The target was a nitroreductase family deazaflavin-dependent oxidoreductase from Agromyces.

Target sequence: MAMKKPGPVLRWFARAPYVAYRARLGWLFGSRFLMITTTGRKTGTARRTMLEVAALDGRGAASAVPTLWVIASRGRNTDWYRNAVAGGPVQVDWKSYHASVRAYPLDARERVDLLADYRRHHPKAAALLSRGVLGEELTDDPEAVRRLATELRALRLEPVSREA

Starting minibinder sequence: MELEELLAFLRSLDSESARRFVRLLEELFGGEEDVDVKIVPAESDDEDEPGYLVMVQDGDDTVAFYIDPDGDVYFFQ

The predicted pose of the binder on its target:
Amino acid sequence: MAMKKPGPVLRWFARAPYVAYRARLGWLFGSRFLMITTTGRKTGTARRTMLEVAALDGRGAASAVPTLWVIASRGRNTDWYRNAVAGGPVQVDWKSYHASVRAYPLDARERVDLLADYRRHHPKAAALLSRGVLGEELTDDPEAVRRLATELRALRLEPVSREA
Amino acid sequence: MELEELLAFLRSLDSESARRFVRLLEELFGGEEDVDVKIVPAESDDEDEPGYLVMVQDGDDTVAFYIDPDGDVYFFQ
Repeated sequence: MAMKKPGPVLRWFARAPYVAYRARLGWLFGSRFLMITTTGRKTGTARRTMLEVAALDGRGAASAVPTLWVIASRGRNTDWYRNAVAGGPVQVDWKSYHASVRAYPLDARERVDLLADYRRHHPKAAALLSRGVLGEELTDDPEAVRRLATELRALRLEPVSREA
Repeated sequence: MELEELLAFLRSLDSESARRFVRLLEELFGGEEDVDVKIVPAESDDEDEPGYLVMVQDGDDTVAFYIDPDGDVYFFQ
């Protein structure tokens, strides 16, 4: 069964999020989620995906959208990641805000740093991520963090600024 | 929605990954109060049907996972 008919509450959430962001009601999803819009590599059409915010940094922002980090846990095989790094336009809806962003793939050291920070701030989320990717909980062991960083990819999303 | 509704839905899937995930959610969130669950579509440009991003929140700690159209569960996007 691809999807059985869900209950009324589940159906509402499953069909509403794009509309909610369009109406600037995205704050209902809080700061921990965003909607990324990428350009499909094959179709050229807009593709929208809800993602967890792994980290954010609002310091010095020229935009109401902060710098945001997202994790592609299936690595380079993740569709939104591949679309974002292909060089087409990328946009983000976060809370009640919308911005064009530049997507910067994290290198290996940056992924290790992100995952260590992610574990400190979101230990249950990090445990589930590691169990899904490695089959084991993520600990403070630097080797475990490096193993996880090897298997996944991540992006830094920076709002496009119009100031020099 | 309630955590128990999510667990019941996952148990209804004929999927080993869903069964493993039920056990993990019970381990991580079992006995917690005020657990919030949200489910949103997680569209892919290569598929005709969307999967779903599921978000389970306990205070400041949030886990997310993906249910694909075939009912298989992945811990992340």

All structures and outcomes here were computed, and none was measured.

Relative to the starting design, the binder changes M55Q, D58E and A64I made the predicted interaction weaker. The first two lay in strand 2 and the third in strand 3. Neither design could be placed reliably on the target, so contacts offered no explanation, and the start remained the running best.

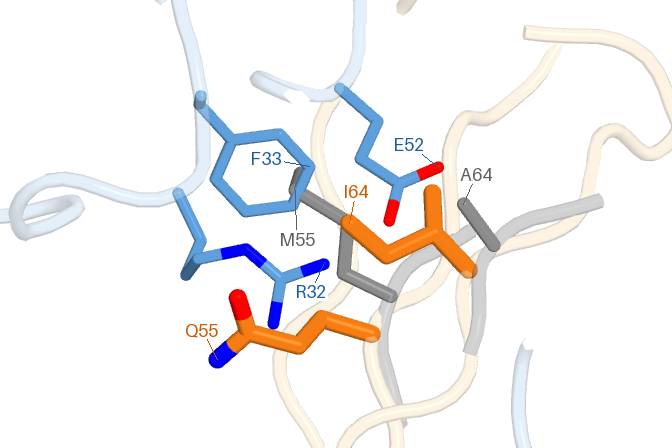
A64I and M55Q near target R32, F33 and E52, with old side chains gray, new ones orange and target residues blue. Here and below, any dashes link polar atoms that lie close in one sampled model; the text counts only contacts that most of the models share.

Carrying M55F in strand 2 and F76A and Q77R in its tail, the binder was about unchanged in predicted binding. Its placement stayed uncertain, and the changes were dropped.

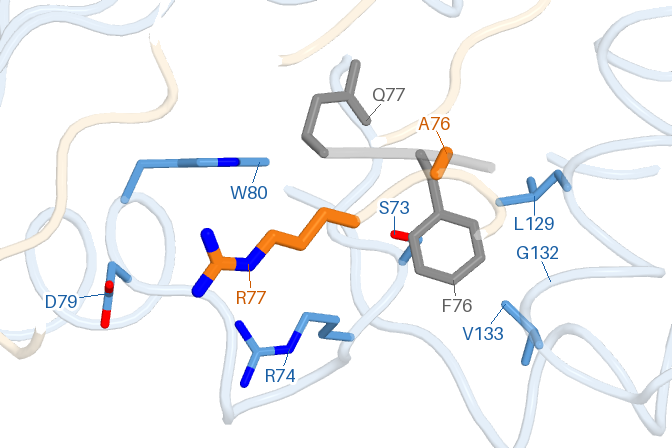
Q77R and F76A with target S73, W80 and L129.

With I39F in strand 1 and T62H in strand 3, the variant was modelled as an inferior binder. Both changes added bulky rings, but no dependable binding mode showed what those rings met.

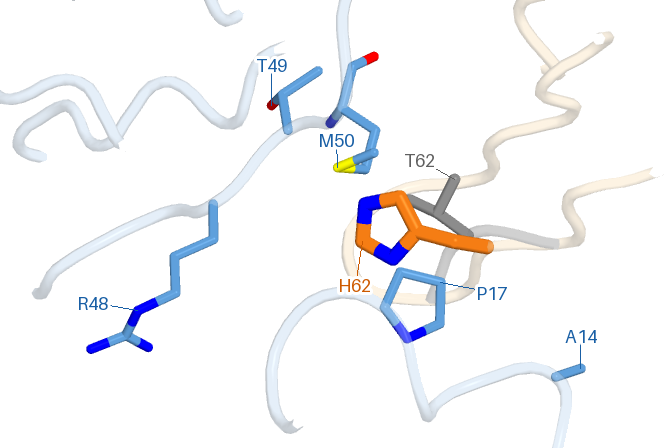
T62H near target A14, P17 and M50, with the old binder overlaid on the new pose.

D61N, in strand 3, weakened predicted binding. It removed a negative charge while preserving size, which hinted that the charge was useful, although no target partner could be assigned.

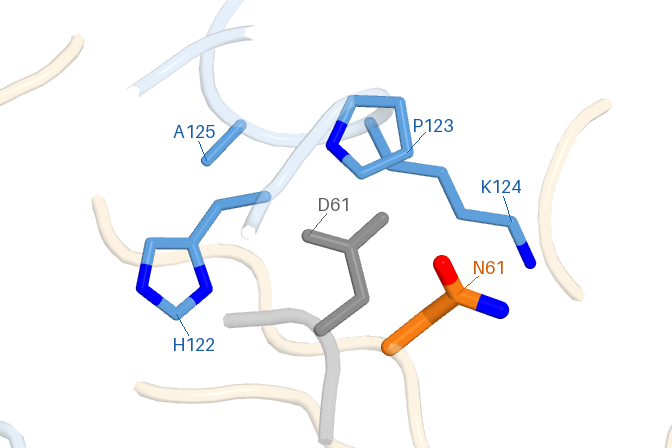
D61N beside target H122, K124 and A125.

For V40K, T62N and F76K, the computed consequence was a loss in binding. Lysines replaced hydrophobic residues in strand 1 and the tail, and strand 3 lost a threonine. Valine and threonine generally favor strands, but the complex was too uncertain to reveal a cause.

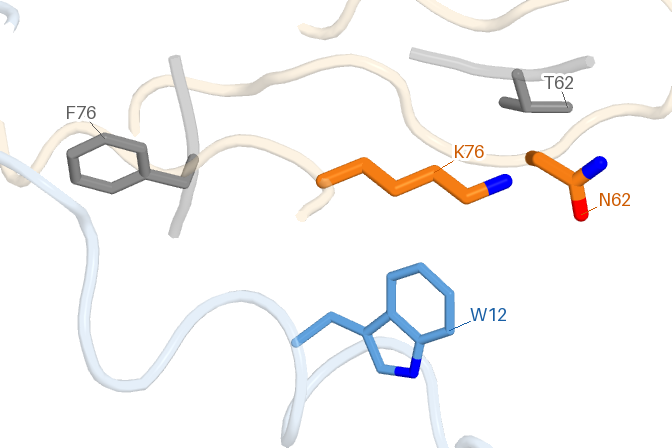
F76K and T62N with target W12, the old binder superimposed on the new pose.

The P69L change seemed to help predicted binding, and this variant became the running best. The binder now had a well-defined position on the target, yet its new loop leucine only grazed target K4. So slight a contact hardly explained the gain. Proline restricts the backbone, and removing it may have let the loop settle differently.

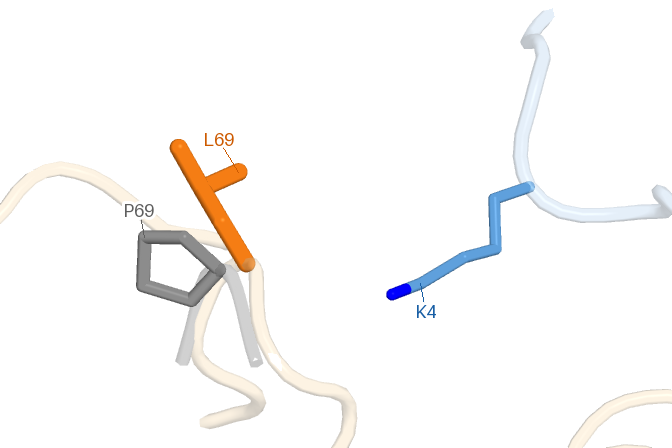
P69L near target K4, with the old binder overlaid on the new pose.

Relative to the running best, Q77H made the modelled interaction neither stronger nor weaker. The terminal glutamine had skimmed target E52, I71, S73 and W80. Histidine hydrogen-bonded to E52, made a backbone hydrogen bond with S73, and rested against both and L129. The binder also shifted, gaining some contacts and losing others, which may have offset the closer fit. The change was set aside.

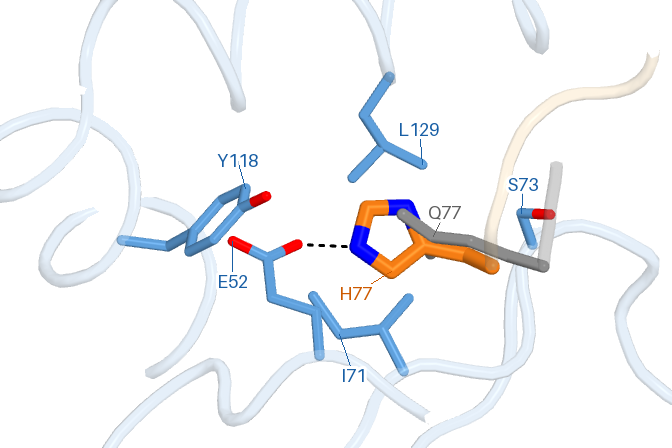
Q77H among target E52, S73 and L129.

Carrying S44N, the binder was essentially unchanged in expected binding. The loop serine had no lasting partner, and asparagine only brushed target T49. Binder Q77 picked up a backbone hydrogen bond with target S73, apparently to little effect, and the running best stood.

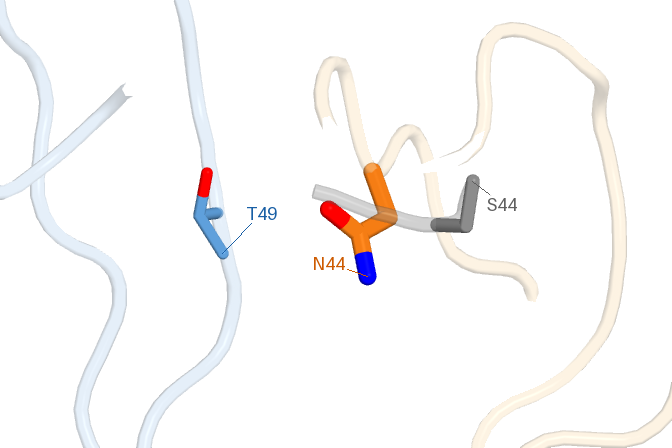
S44N beside target T49.

With L13A, D46K and T62D installed, the variant was predicted to be a poorer binder and lost its defined placement. Binder L13 had made no consistent contact, but loop residue D46 had formed a salt bridge with target R74, and T62 had lain against target F33. Lysine facing arginine, or aspartate against an aromatic ring, could each have been costly, but the effects were not separated.

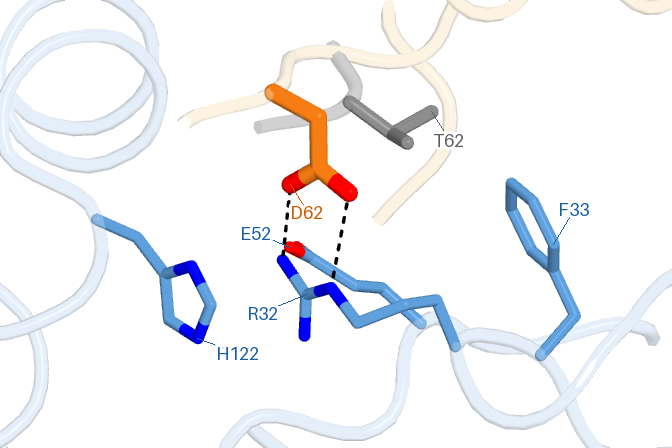
T62D near target R32, F33 and E52.

Q57R and D58Y, both in strand 2, strengthened predicted binding and were carried forward. Position 57 went from no regular contact to a faint one with target L28. Position 58 exchanged a salt bridge with target K124 for packing against it, plausibly because lysine's long hydrocarbon stem suits an aromatic ring. The binder moved, bringing its L24 onto target L128 and its M55 onto target F29, while its D61 left target K124 and A125 to pair with R32.

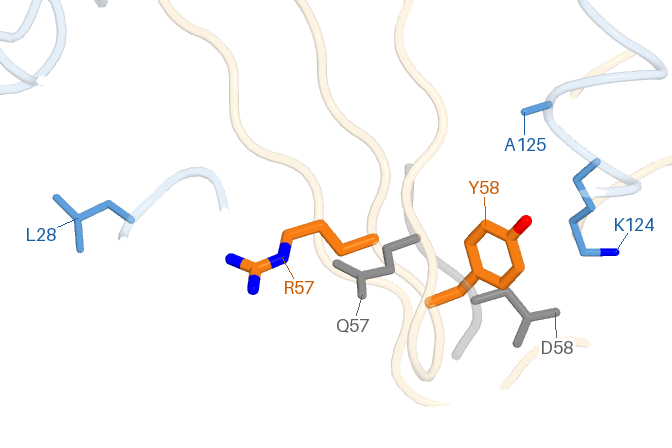
D58Y and Q57R with target L28, K124 and A125.

E49K made no appreciable difference to computed binding and was not kept. Neither side chain at this loop position engaged the target steadily, which probably explained why even a charge reversal was tolerated.

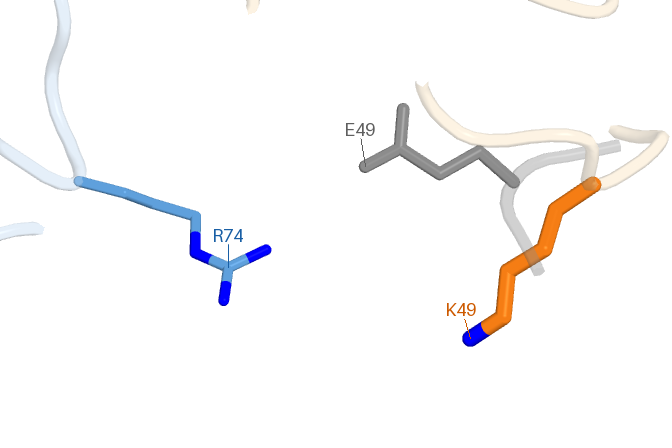
E49K with target R74.

The E27W and I39M changes seemed to do little for predicted binding and were also left behind. In helix 2, E27 had formed a salt bridge with target R131 while sitting near the like-charged target E137. Tryptophan gave up both the attraction and the repulsion to lean on target A127, perhaps an even trade. Position 39 had no persistent contact in either form, and a shift of the binder brought mixed gains and losses elsewhere.

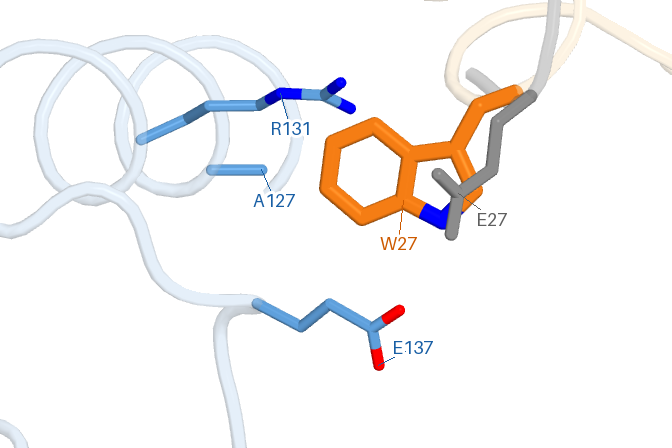
E27W near target A127, R131 and E137.

Relative to the running best, F29L, E43P and F75Y made the predicted interaction far weaker, leaving no reliable binding mode. Binder F29, in helix 2, had pressed against target K124, loop residue E43 had lightly touched target A16 and Y18, and F75 had covered target L128 and G132. Losing a ring, stiffening a loop and pushing a hydroxyl into a nonpolar patch were all possible causes.

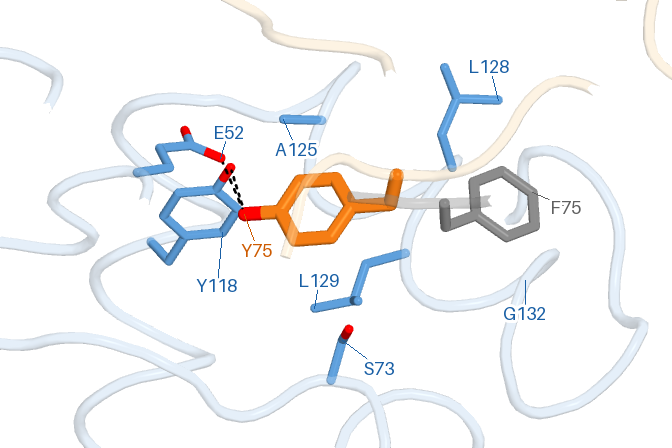
F75Y among target L128, L129 and G132.

Carrying L24I in helix 2, the binder was improved in predicted binding and became the running best. Leucine had contacted target L128 and R131, whereas isoleucine kept only R131, and binder L28 also lost its contact with target L128. Farther away, binder L13 reached target M3 and binder D45 formed a salt bridge with target R74. The local contacts did not explain the gain, so the benefit may have been indirect.

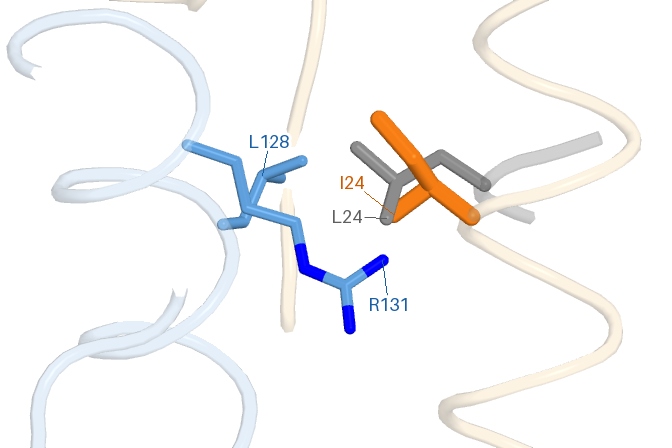
L24I beside target L128 and R131.

With E43Y, F75L and Q77H installed, the variant was modelled as a superior binder, and all three changes were kept. In the running best, E43 had lain along target A14, R15 and Y18, with a salt bridge to R15 and a backbone hydrogen bond to A14. Tyrosine retained the packing and hydrogen-bonded instead to the backbone of target R11.

In the tail, L75 added target L129 to the L128 and G132 that phenylalanine had covered, suggesting that an aliphatic side chain fitted this helical surface well. H77 traded glutamine's hydrogen bond to target E52 for packing against L51 and W80. Elsewhere, binder I24 reached target L128. No single change could take the credit, and Q77H alone had been neutral in an earlier background.

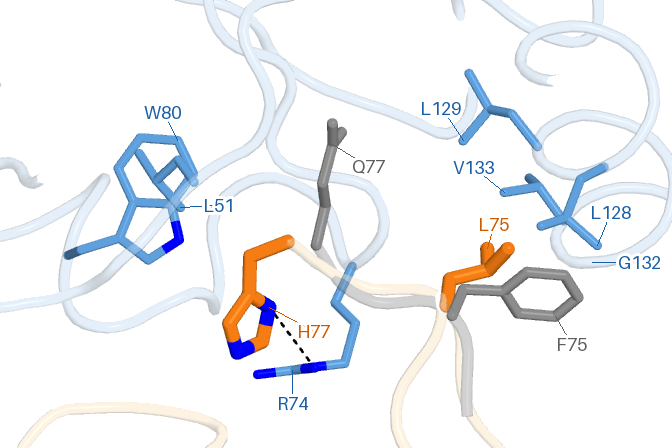
Q77H and F75L with target L51, W80, L128 and L129.

D45S, L75F and F76L weakened computed binding and were discarded. Loop position 45 made only glancing contacts before and after. L76 preserved phenylalanine's packing against target F33, M50 and L51 and added a backbone hydrogen bond with E52. The restored F75, however, held only target L128, losing L129 and G132, and binder I24 also slipped off L128. Thinner coverage of that helix was a plausible cause, though not an isolated one.

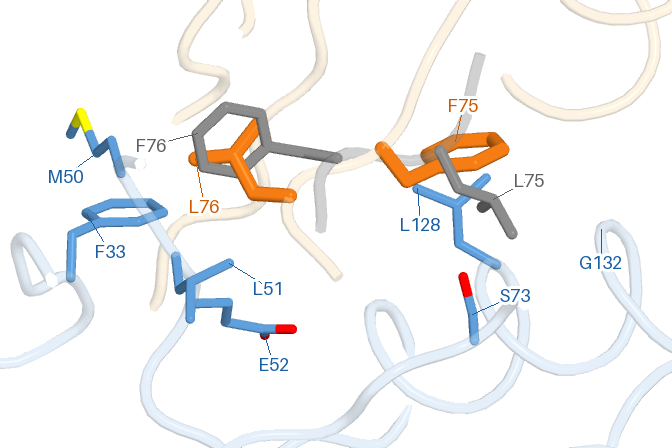
F76L and L75F with target F33, M50, L51 and L128.

For Y58E, the predicted consequence was a loss in binding, so tyrosine stayed. Glutamate replaced the ring's packing against target K124 with a salt bridge. Binder D61 also turned toward K124, abandoning its salt bridge with target R32 and its hydrogen bond with H122. D61 had likewise engaged K124 when position 58 was aspartate, suggesting that tyrosine helped both through its own packing and through the placement of D61. An obvious charge pair was thus not the preferred partner for this lysine.

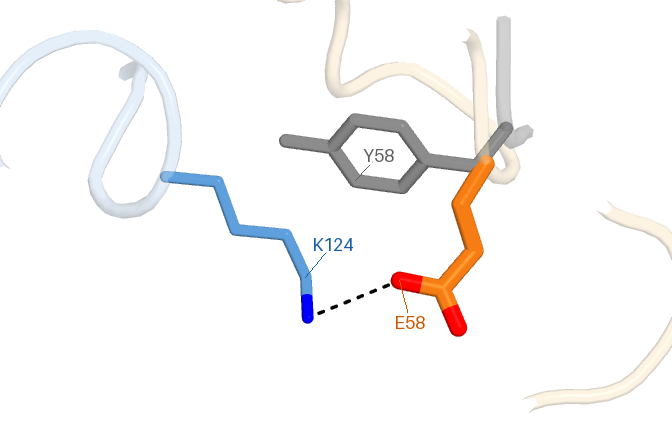
Y58E beside target K124.

The best design overall carried L24I, E43Y, Q57R, D58Y, P69L, F75L and Q77H. It was predicted to bind far better than the start, with a confidently modelled interface.

Final sequence: MELEELLAFLRSLDSESARRFVRILEELFGGEEDVDVKIVPAYSDDEDEPGYLVMVRYGDDTVAFYIDLDGDVYLFH

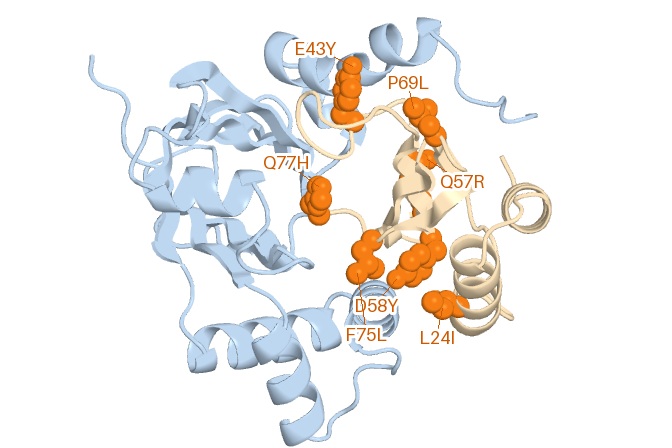
The final complex, with the target pale blue, the binder pale orange and side chains that differ from the start as orange spheres.

Taken together, the predictions favored broad hydrophobic coverage. Binder F21, I24, V63 and L75 gathered around target L128, with isoleucine preferred to leucine at 24, and leucine apparently best at 75, although that position was never changed alone. Binder L53, M55, T62, A64 and F76 covered the patch around target F33 and M50, with H77 reaching L51 and W80. Binder P41, Y43, P50, Y52 and L69 lined the target's stretch from L10 to Y18, with leucine preferred to proline at 69.

Around target K124, the predictions favored an aromatic residue at binder position 58, alongside binder L28 and F29. Acidic binder residues supplied the salt bridges: E27 with target R131, E32 with K124, E47 with R15 and D61 with R32, although E27 appeared replaceable. The predictions argued against an acid at 58 and against neutralizing D61. More tentatively, because the changes came in groups, they disfavored lysine at 46, replacing threonine at 62, proline at 43, leucine at 29 and an aromatic ring at 75.